A histidine on a beta strand of elongation factor Tu from Pseudomonadota sat among the aromatic side chains of this site, offering a ring that can both make hydrogen bonds and lie against nonpolar atoms. A 91-residue helical minibinder was modelled over it. Every structure and binding effect described here was computed by prediction, and none was measured.

Target sequence: MEHVLAVFRLAENIPLPKVNGIGSGYFPHHKFDNIPYLVSGKHHYDDDCLHYPGESIMTTITFVSWEFIGHMIKSGDRFEVREMSKIIGYGTVINVLNEGR

Starting binder: MKITEEEIEKILEEKFGIPDEEKKKFLKVLKKNPKLKKKFEKILEKYGADPDNKPSLFIAFSAAVSYLANSIDDKEDLEAIEELIDELLKQ

In silico complex, binder last:
């Protein structure tokens, strides 16, 4: 079940950018300003292509902990996409697709 | 709270309802990768994973499994992690 539709920009001016590309199934951490911990969710891109640093990607995200954190996320919220402390890119929530579920 | 390997197995089975095959594949990945297993356990501890607190388990395990998913290079090990993620997402 999909929880969030977002625009995700894959960063290019960072140490070790994702030059080999990312595809659907990518499962990074996400940091929202109003959530005091990292939350992990699975990305889905509506193509079967790899995406590379510098791209902005229409991204659907399904969060493991959605039942407990979904009520804290709303349209317009910005977040960092991370692998632990390393920032991989930035996102903005377009729509919450399944509020609280 | 420090969570042992035996407690990890119980949490996967009893709290997340992970099917036996996916559970065994995941535990094998941890055993095969002791350095990553140590970091996985440290993340659970940092996030305050508590078997008696369901939200803490979902939050901690999702963070720790995400670390593994982005640290493992072996294709078969990654497939096992991806299967576990899919089971966690059914919750």
């Amino acid at each position: 079940m999909e929880h969030v539709l977002a625009v995700f920009r894959l960063a290019e001016n960072i140490p070790l950018p994702k030059v080999n590309g990312i595809g659907s199934g990518y499962f990074p951490h996400h940091k929202f300003d109003n959530i005091p911990y990292l939350v992990s969710g699975k990305h889905h891109y509506d193509d079967d292509c790899l995406h590379y640093p510098g791209e902005s990607i229409m991204t659907t995200i399904t969060f493991v902990s959605w039942e407990f954190i979904g009520h804290m996320i709303k349209s317009g919220d910005r977040f960092e996409v991370r692998e632990m402390s390393k920032i991989i890119g930035y996102g903005t929530v377009i729509n919450v697709l399944n509020e609280g579920r | 709270m420090k969570i042992t390997e035996e407690e990890i197995e119980k949490i996967l089975e009893e709290k997340f309802g992970i099917p036996d095959e996916e559970k065994k594949k995941f535990l094998k990945v941890l055993k095969k990768n002791p350095k990553l297993k140590k970091k996985f356990e440290k993340i659970l501890e940092k996030y305050g994973a508590d078997p008696d607190n369901k939200p803490s388990l979902f939050i901690a395990f999702s963070a720790a499994v995400s670390y593994l998913a982005n640290s493992i290079d072996d294709k078969e090990d990654l497939e096992a992690i991806e299967e576990l993620i899919d089971e966690l997402l059914k919750q």

The binder's helix 4 ran from target Phe68 past Val64 and Ser40 to His29 and Phe27. Helix 3 met target Tyr37 and Met84, while helix 5 reached target Phe27, Lys42, Thr62 and Val64. Each step made two substitutions in the best binder so far, called the reference.

## Step 1: Ser62 to Gly, Ser66 to Gly

In helix 4, Ser62 touched target Val64 and made a backbone hydrogen bond to target Ser40. Ser66 hydrogen-bonded to target His29 and the Phe27 backbone. Predicted affinity rose with the two glycines, and this became the reference.

Gly62 kept the backbone bond, Gly66 only grazed the target, and binder Ala69 gained contact with target Phe27. Smaller residues may have let the helix settle closer, outweighing the lost hydrogen bonds.

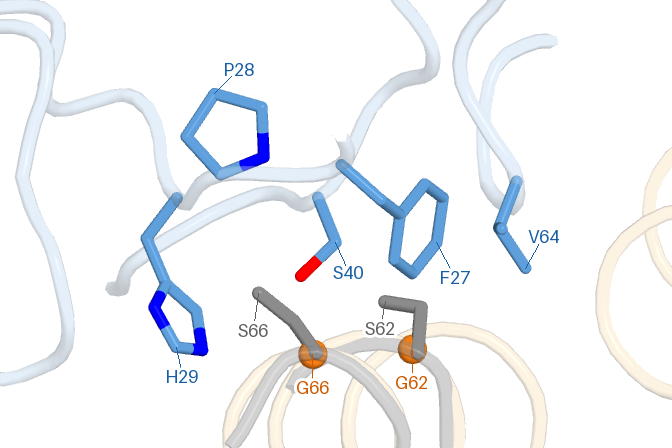
Ser62 to Gly and Ser66 to Gly, with old side chains gray, new ones orange, and target Phe27, His29, Ser40 and Val64 blue. In every panel, a dashed line is a polar contact in that particular model; only those that persist from model to model count as bonds in the text.

## Step 2: Lys54 to Pro, Tyr67 to Phe

Lys54 lay against target Phe68, and Tyr67, further along helix 4, against target Met84. The variant scored far below the reference.

Phe67 still met Met84, but Pro54 had no stable partner and binder Phe58 lost target Val64. Losing the long lysine chain may have loosened this end, though the missing tyrosine hydroxyl could also have mattered.

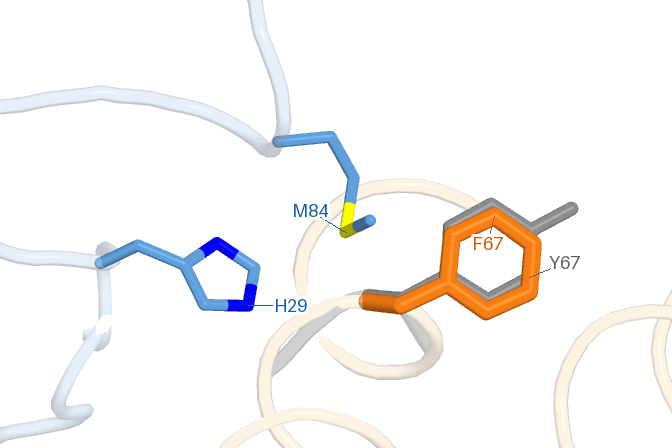
Tyr67 to Phe beside target His29 and Met84.

## Step 3: Pro55 to Ile, Ile85 to Val

Pro55, early in helix 4, rested on target Phe68, and Ile85 in helix 5 on target Phe27. The pair was predicted to be strongly deleterious.

The binder could not be placed reliably, so there were no contacts to explain the loss.

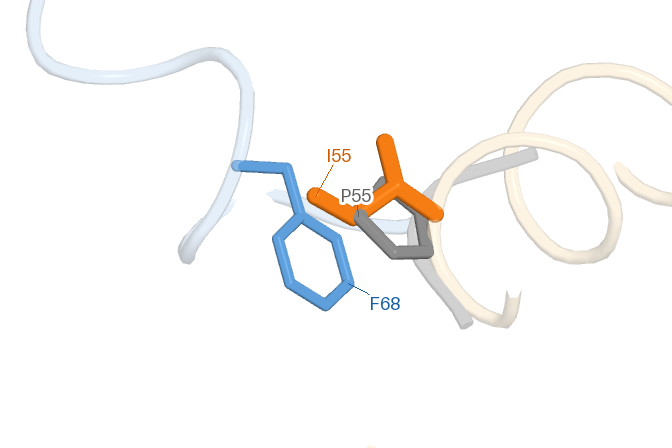
Pro55 to Ile beside target Phe68.

## Step 4: Ala63 to Gln, Asn70 to Leu

The backbone of Ala63 hydrogen-bonded to target His29. Asn70, also in helix 4, bonded to the target's Phe27 backbone and touched its Glu83. Predicted affinity fell steeply.

Gln63 bonded to the backbone of target Leu38, while binder Tyr47 lost its own bond there. Leu70 still met Glu83 but had no amide to offer Phe27. The glutamine may merely have displaced one interaction while the leucine removed another.

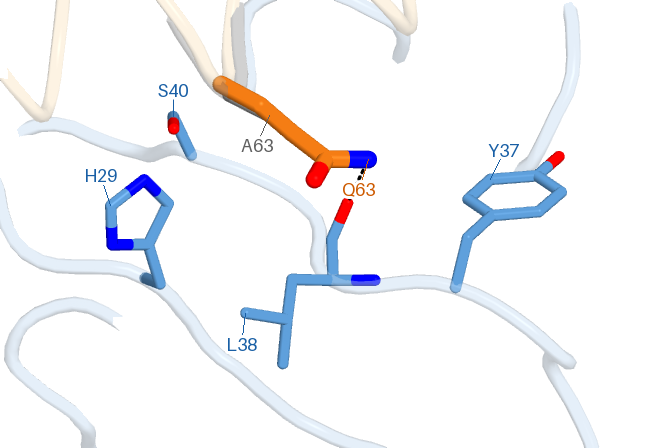
Ala63 to Gln among target His29, Tyr37, Leu38 and Ser40.

## Step 5: Pro55 to Leu, Ile59 to Ser

A helical turn apart, Pro55 and Ile59 contacted target Phe68 and Tyr37 respectively. This variant badly underperformed in silico.

Leu55 reached target Tyr37, Phe68 and Ile69, and Ser59 added hydrogen bonds, but the binder shifted. Its Tyr47 left target Tyr37 and its Tyr67 left target Met84, so the new contacts apparently came at the expense of the original fit.

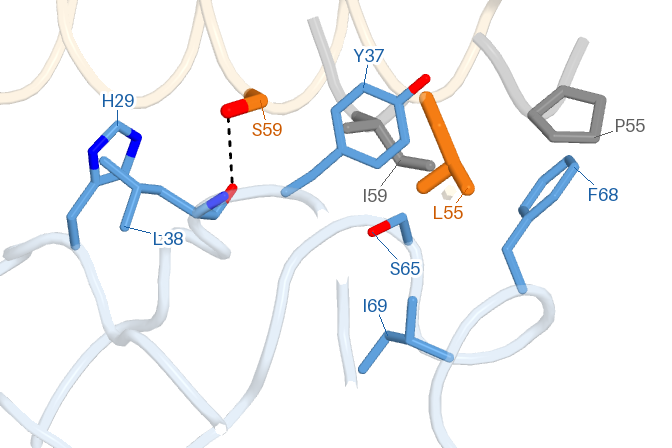
Pro55 to Leu and Ile59 to Ser near target His29, Tyr37, Leu38, Phe68 and Ile69.

## Step 6: Lys54 to Ser, Ile85 to Val

Lys54 and Ile85 each leaned on a target ring, Phe68 and Phe27 respectively. With both shortened, the design was predicted to bind worse.

Val85 retained Phe27, but Ser54 hardly reached Phe68 and binder Phe58 lost target Val64, echoing step 2. Since valine allowed a stable placement here, Ile55 was probably involved in the larger loss of step 3.

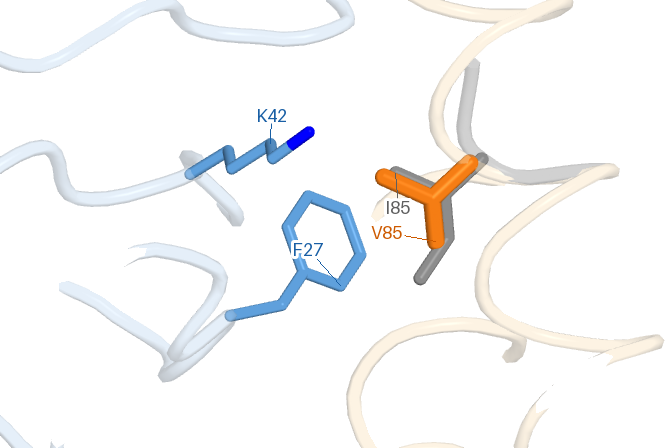
Ile85 to Val beside target Phe27 and Lys42.

## Step 7: Pro55 to Trp, Ile85 to Phe

Aromatic residues replaced Pro55, next to target Phe68, and Ile85, next to target Phe27. The result scored far below the reference.

No dependable binding arrangement emerged. Crowding by either ring was plausible, but there were no contacts to confirm it.

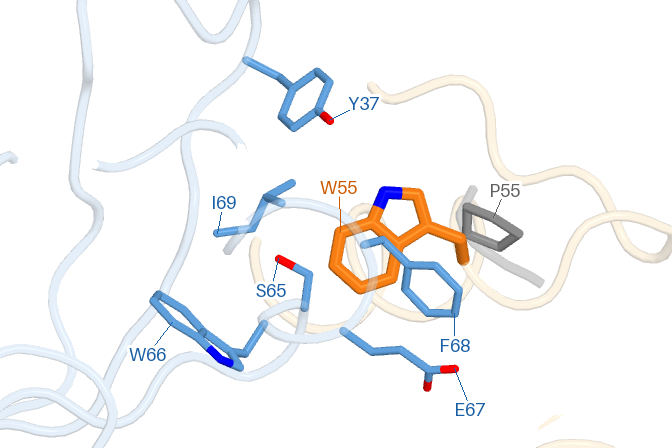
Pro55 to Trp, overlaid on the earlier design's pose, near target Tyr37, Glu67, Phe68 and Ile69.

## Step 8: Gly66 to Ser, Asp86 to Glu

Gly66 skimmed target Phe27, His29 and Ser40, while Asp86 in helix 5 formed a salt bridge with target Lys42. Predicted affinity dropped sharply.

Glu86 kept the bridge and Ser66 recovered its hydrogen bonds, but binder Ala69 lost Phe27. This mirrored step 1 and suggested that serine propped the helix away, although a cost from the longer acid could not be excluded.

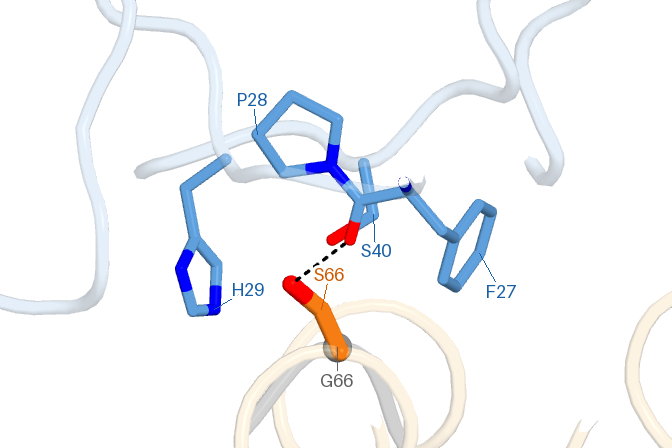
Gly66 to Ser against target Phe27, Pro28, His29 and Ser40.

## Step 9: Lys54 to Arg, Phe58 to Asp

Lys54 touched target Phe68, and its helix 4 neighbour Phe58 spanned target Val64, Ser65 and Phe68. The variant was predicted to bind much worse.

Asp58 lost Val64, and Arg54 only brushed Phe68. Putting a carboxylate on this largely nonpolar patch probably cost both hydrophobic contact and hydration.

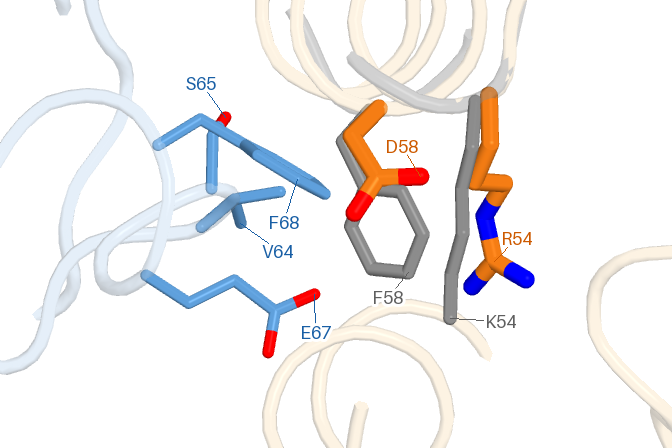
Lys54 to Arg and Phe58 to Asp near target Val64, Ser65, Glu67 and Phe68.

## Step 10: Gly66 to Ala, Ser71 to Thr

Gly66 made only glancing contact with target Phe27, His29 and Ser40, and Ser71, later in helix 4, had no lasting target partner. The pair outperformed the reference in silico and was carried forward.

Ala66 nestled against Phe27 and His29, while Thr71 stayed off the interface. A methyl group likely filled the small gap without a hydroxyl to accommodate, and alanine also favors helices more than glycine does. Any contribution from Thr71 was not separated out.

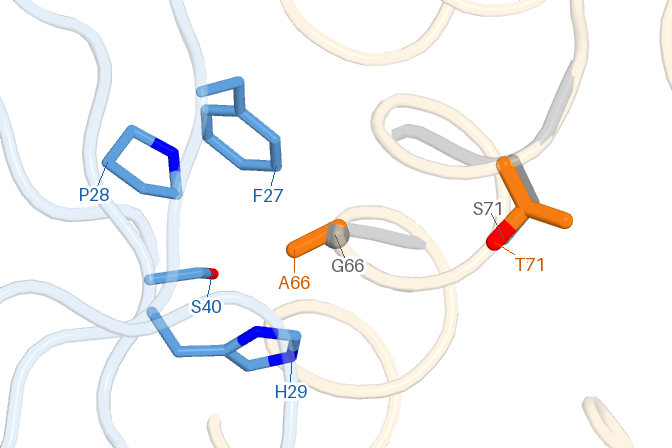
Gly66 to Ala and Ser71 to Thr, with target Phe27, Pro28, His29 and Ser40.

## Step 11: Lys54 to Trp, Pro55 to Trp

Both original residues bordered target Phe68. Two tryptophans were predicted to be highly deleterious.

Trp55 met target Glu67 and Phe68, but Trp54 found no steady partner and binder Phe58 lost Phe68. The added bulk may have pushed that ring out of position.

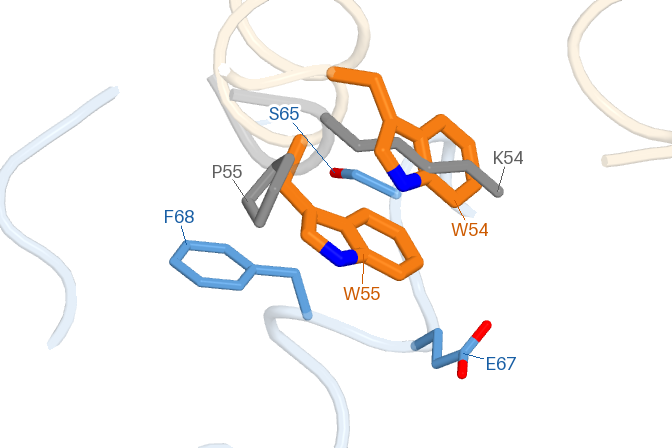
Lys54 to Trp and Pro55 to Trp near target Ser65, Glu67 and Phe68.

## Step 12: Lys46 to Glu, Pro55 to Lys

Lys46 in helix 3 made no persistent target contact, and Pro55 sat against target Phe68. This design scored above the reference and replaced it.

Lys55 kept the Phe68 contact and Glu46 gained none, so the contacts did not explain the improvement. Lysine's flexible chain may suit the edge of the ring, or Glu46 may have helped through the binder's charge distribution.

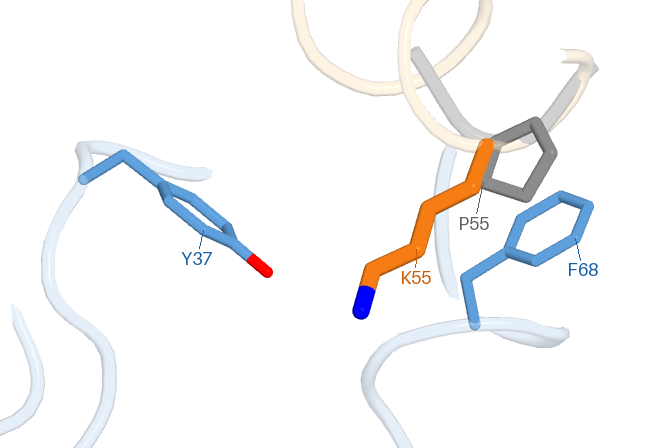
Pro55 to Lys beside target Tyr37 and Phe68.

## Step 13: Lys55 to Leu, Asn70 to Leu

Lys55 lay along target Phe68, and Asn70 now contacted only target Glu83. With leucine at both, predicted affinity fell a long way.

Both contacts survived and Leu70 added target Tyr26. However, binder Tyr47 moved from target Tyr37 to Leu38, and binder Leu88 lost target Val64. The extra hydrophobic surface seemingly unsettled the flanking helices.

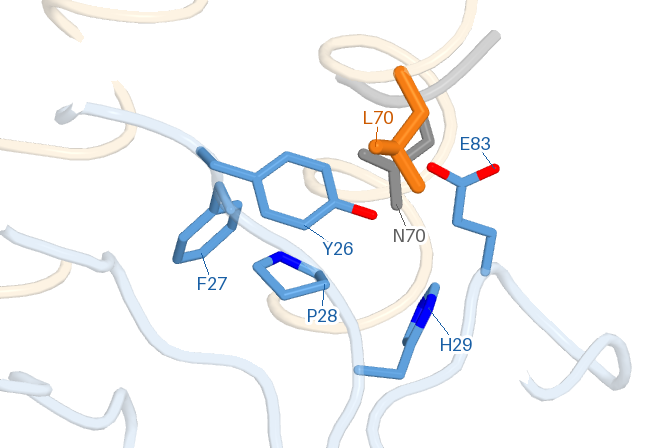
Asn70 to Leu near target Tyr26, Phe27, His29 and Glu83.

## Step 14: Gly62 to Ser, Ala66 to His

Gly62 held target Ser40 through a backbone hydrogen bond, and Ala66 fitted against target Phe27 and His29. The variant underperformed by a wide margin in silico.

Its position on the target was uncertain. Larger residues probably lacked room on this helix face, consistent with steps 1 and 8.

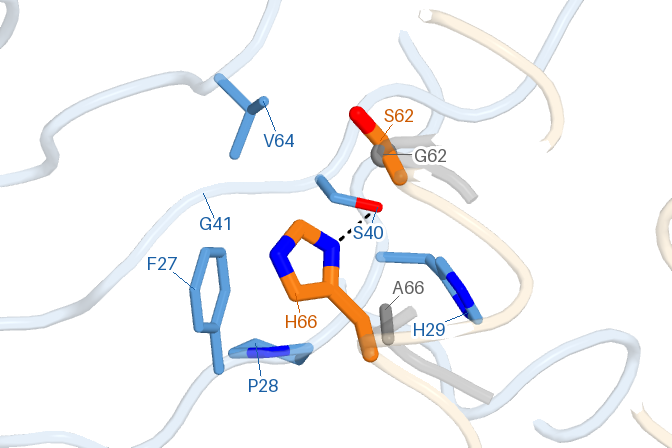
Gly62 to Ser and Ala66 to His near target Phe27, His29, Ser40 and Val64.

## Step 15: Tyr47 to Ile, Leu88 to Arg

Tyr47 in helix 3 touched target Tyr37, and Leu88 in helix 5 touched target Val64. Much worse binding was predicted.

Arg88 stayed against Val64, bonded to its backbone and formed a salt bridge with target Glu67. Meanwhile Ile47 disengaged, binder Lys54 lost target Phe68, and binder Phe58 lost Val64. The polar gains apparently could not repay the lost packing.

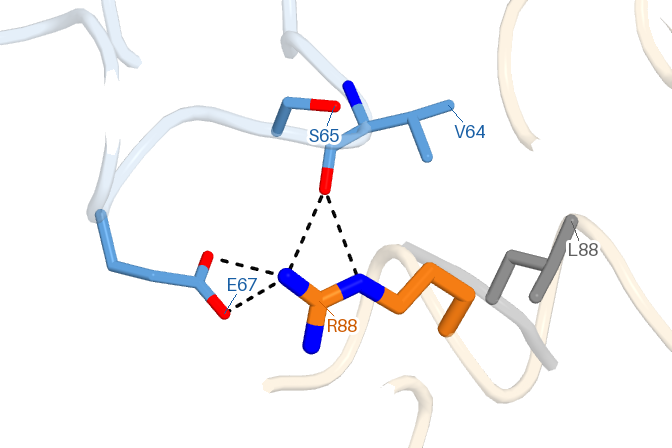
Leu88 to Arg beside target Val64, Ser65 and Glu67.

## Step 16: Phe58 to Leu, Ala66 to Ile

Phe58 covered target Val64, Ser65 and Phe68, while Ala66 faced target Phe27 and His29. The pair scored far below the reference.

No trustworthy placement was found. Branched isoleucine may have been too large for position 66, and leucine may have covered less than the ring it replaced.

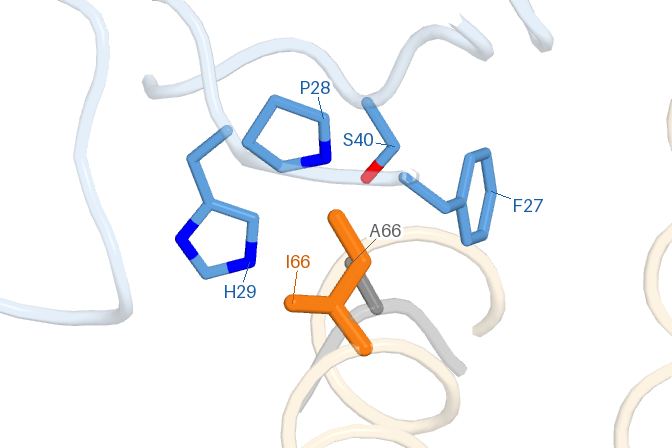
Ala66 to Ile against target Phe27, Pro28, His29 and Ser40.

## What the predictions favored

The best design came from step 12 and was predicted to bind far better than the start. It carried Lys46 to Glu, Pro55 to Lys, Ser62 to Gly, Ser66 to Ala and Ser71 to Thr.

Final binder: MKITEEEIEKILEEKFGIPDEEKKKFLKVLKKNPKLKKKFEKILEEYGADPDNKKSLFIAFGAAVAYLANTIDDKEDLEAIEELIDELLKQ

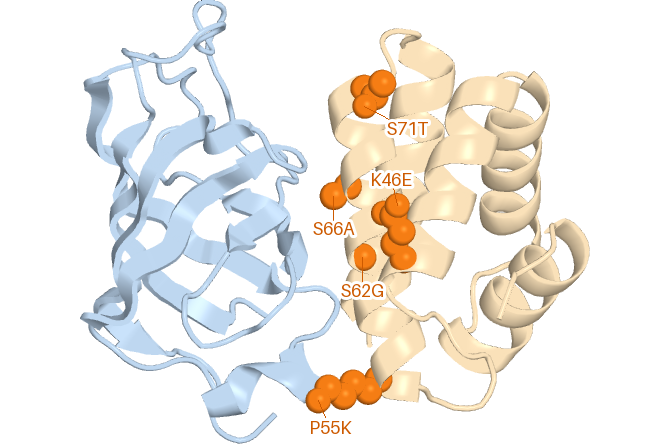
The final complex, with the target pale blue, the binder pale orange and side chains that differ from the start as orange spheres.

Because substitutions came in pairs, preferences at single positions remained inferences. The predictions favored a low-profile helix face across target Phe27, His29 and Ser40. Binder Gly62 and Ala63 supplied backbone hydrogen bonds there, and Ala66 and Ala69 supplied small nonpolar contacts.

Larger side chains surrounded that centre. The binder's aromatic Phe58 and flexible Lys54 and Lys55 covered target Phe68. Its Tyr47 and Ile59 met target Tyr37, its Ile43 and Tyr67 met target Met84, and its aliphatic Ile85, Leu88 and Leu89 lined target Phe27 and Val64. Polar Asn70 stayed beside target Glu83, and Asp86 paired with target Lys42.

The predictions disfavored designs with anything larger than alanine at binder position 66, a bulky hydrophobe at 55, an acid at 58 or leucine at 70. They also went against new hydrogen bonds or salt bridges that came at the expense of existing packing.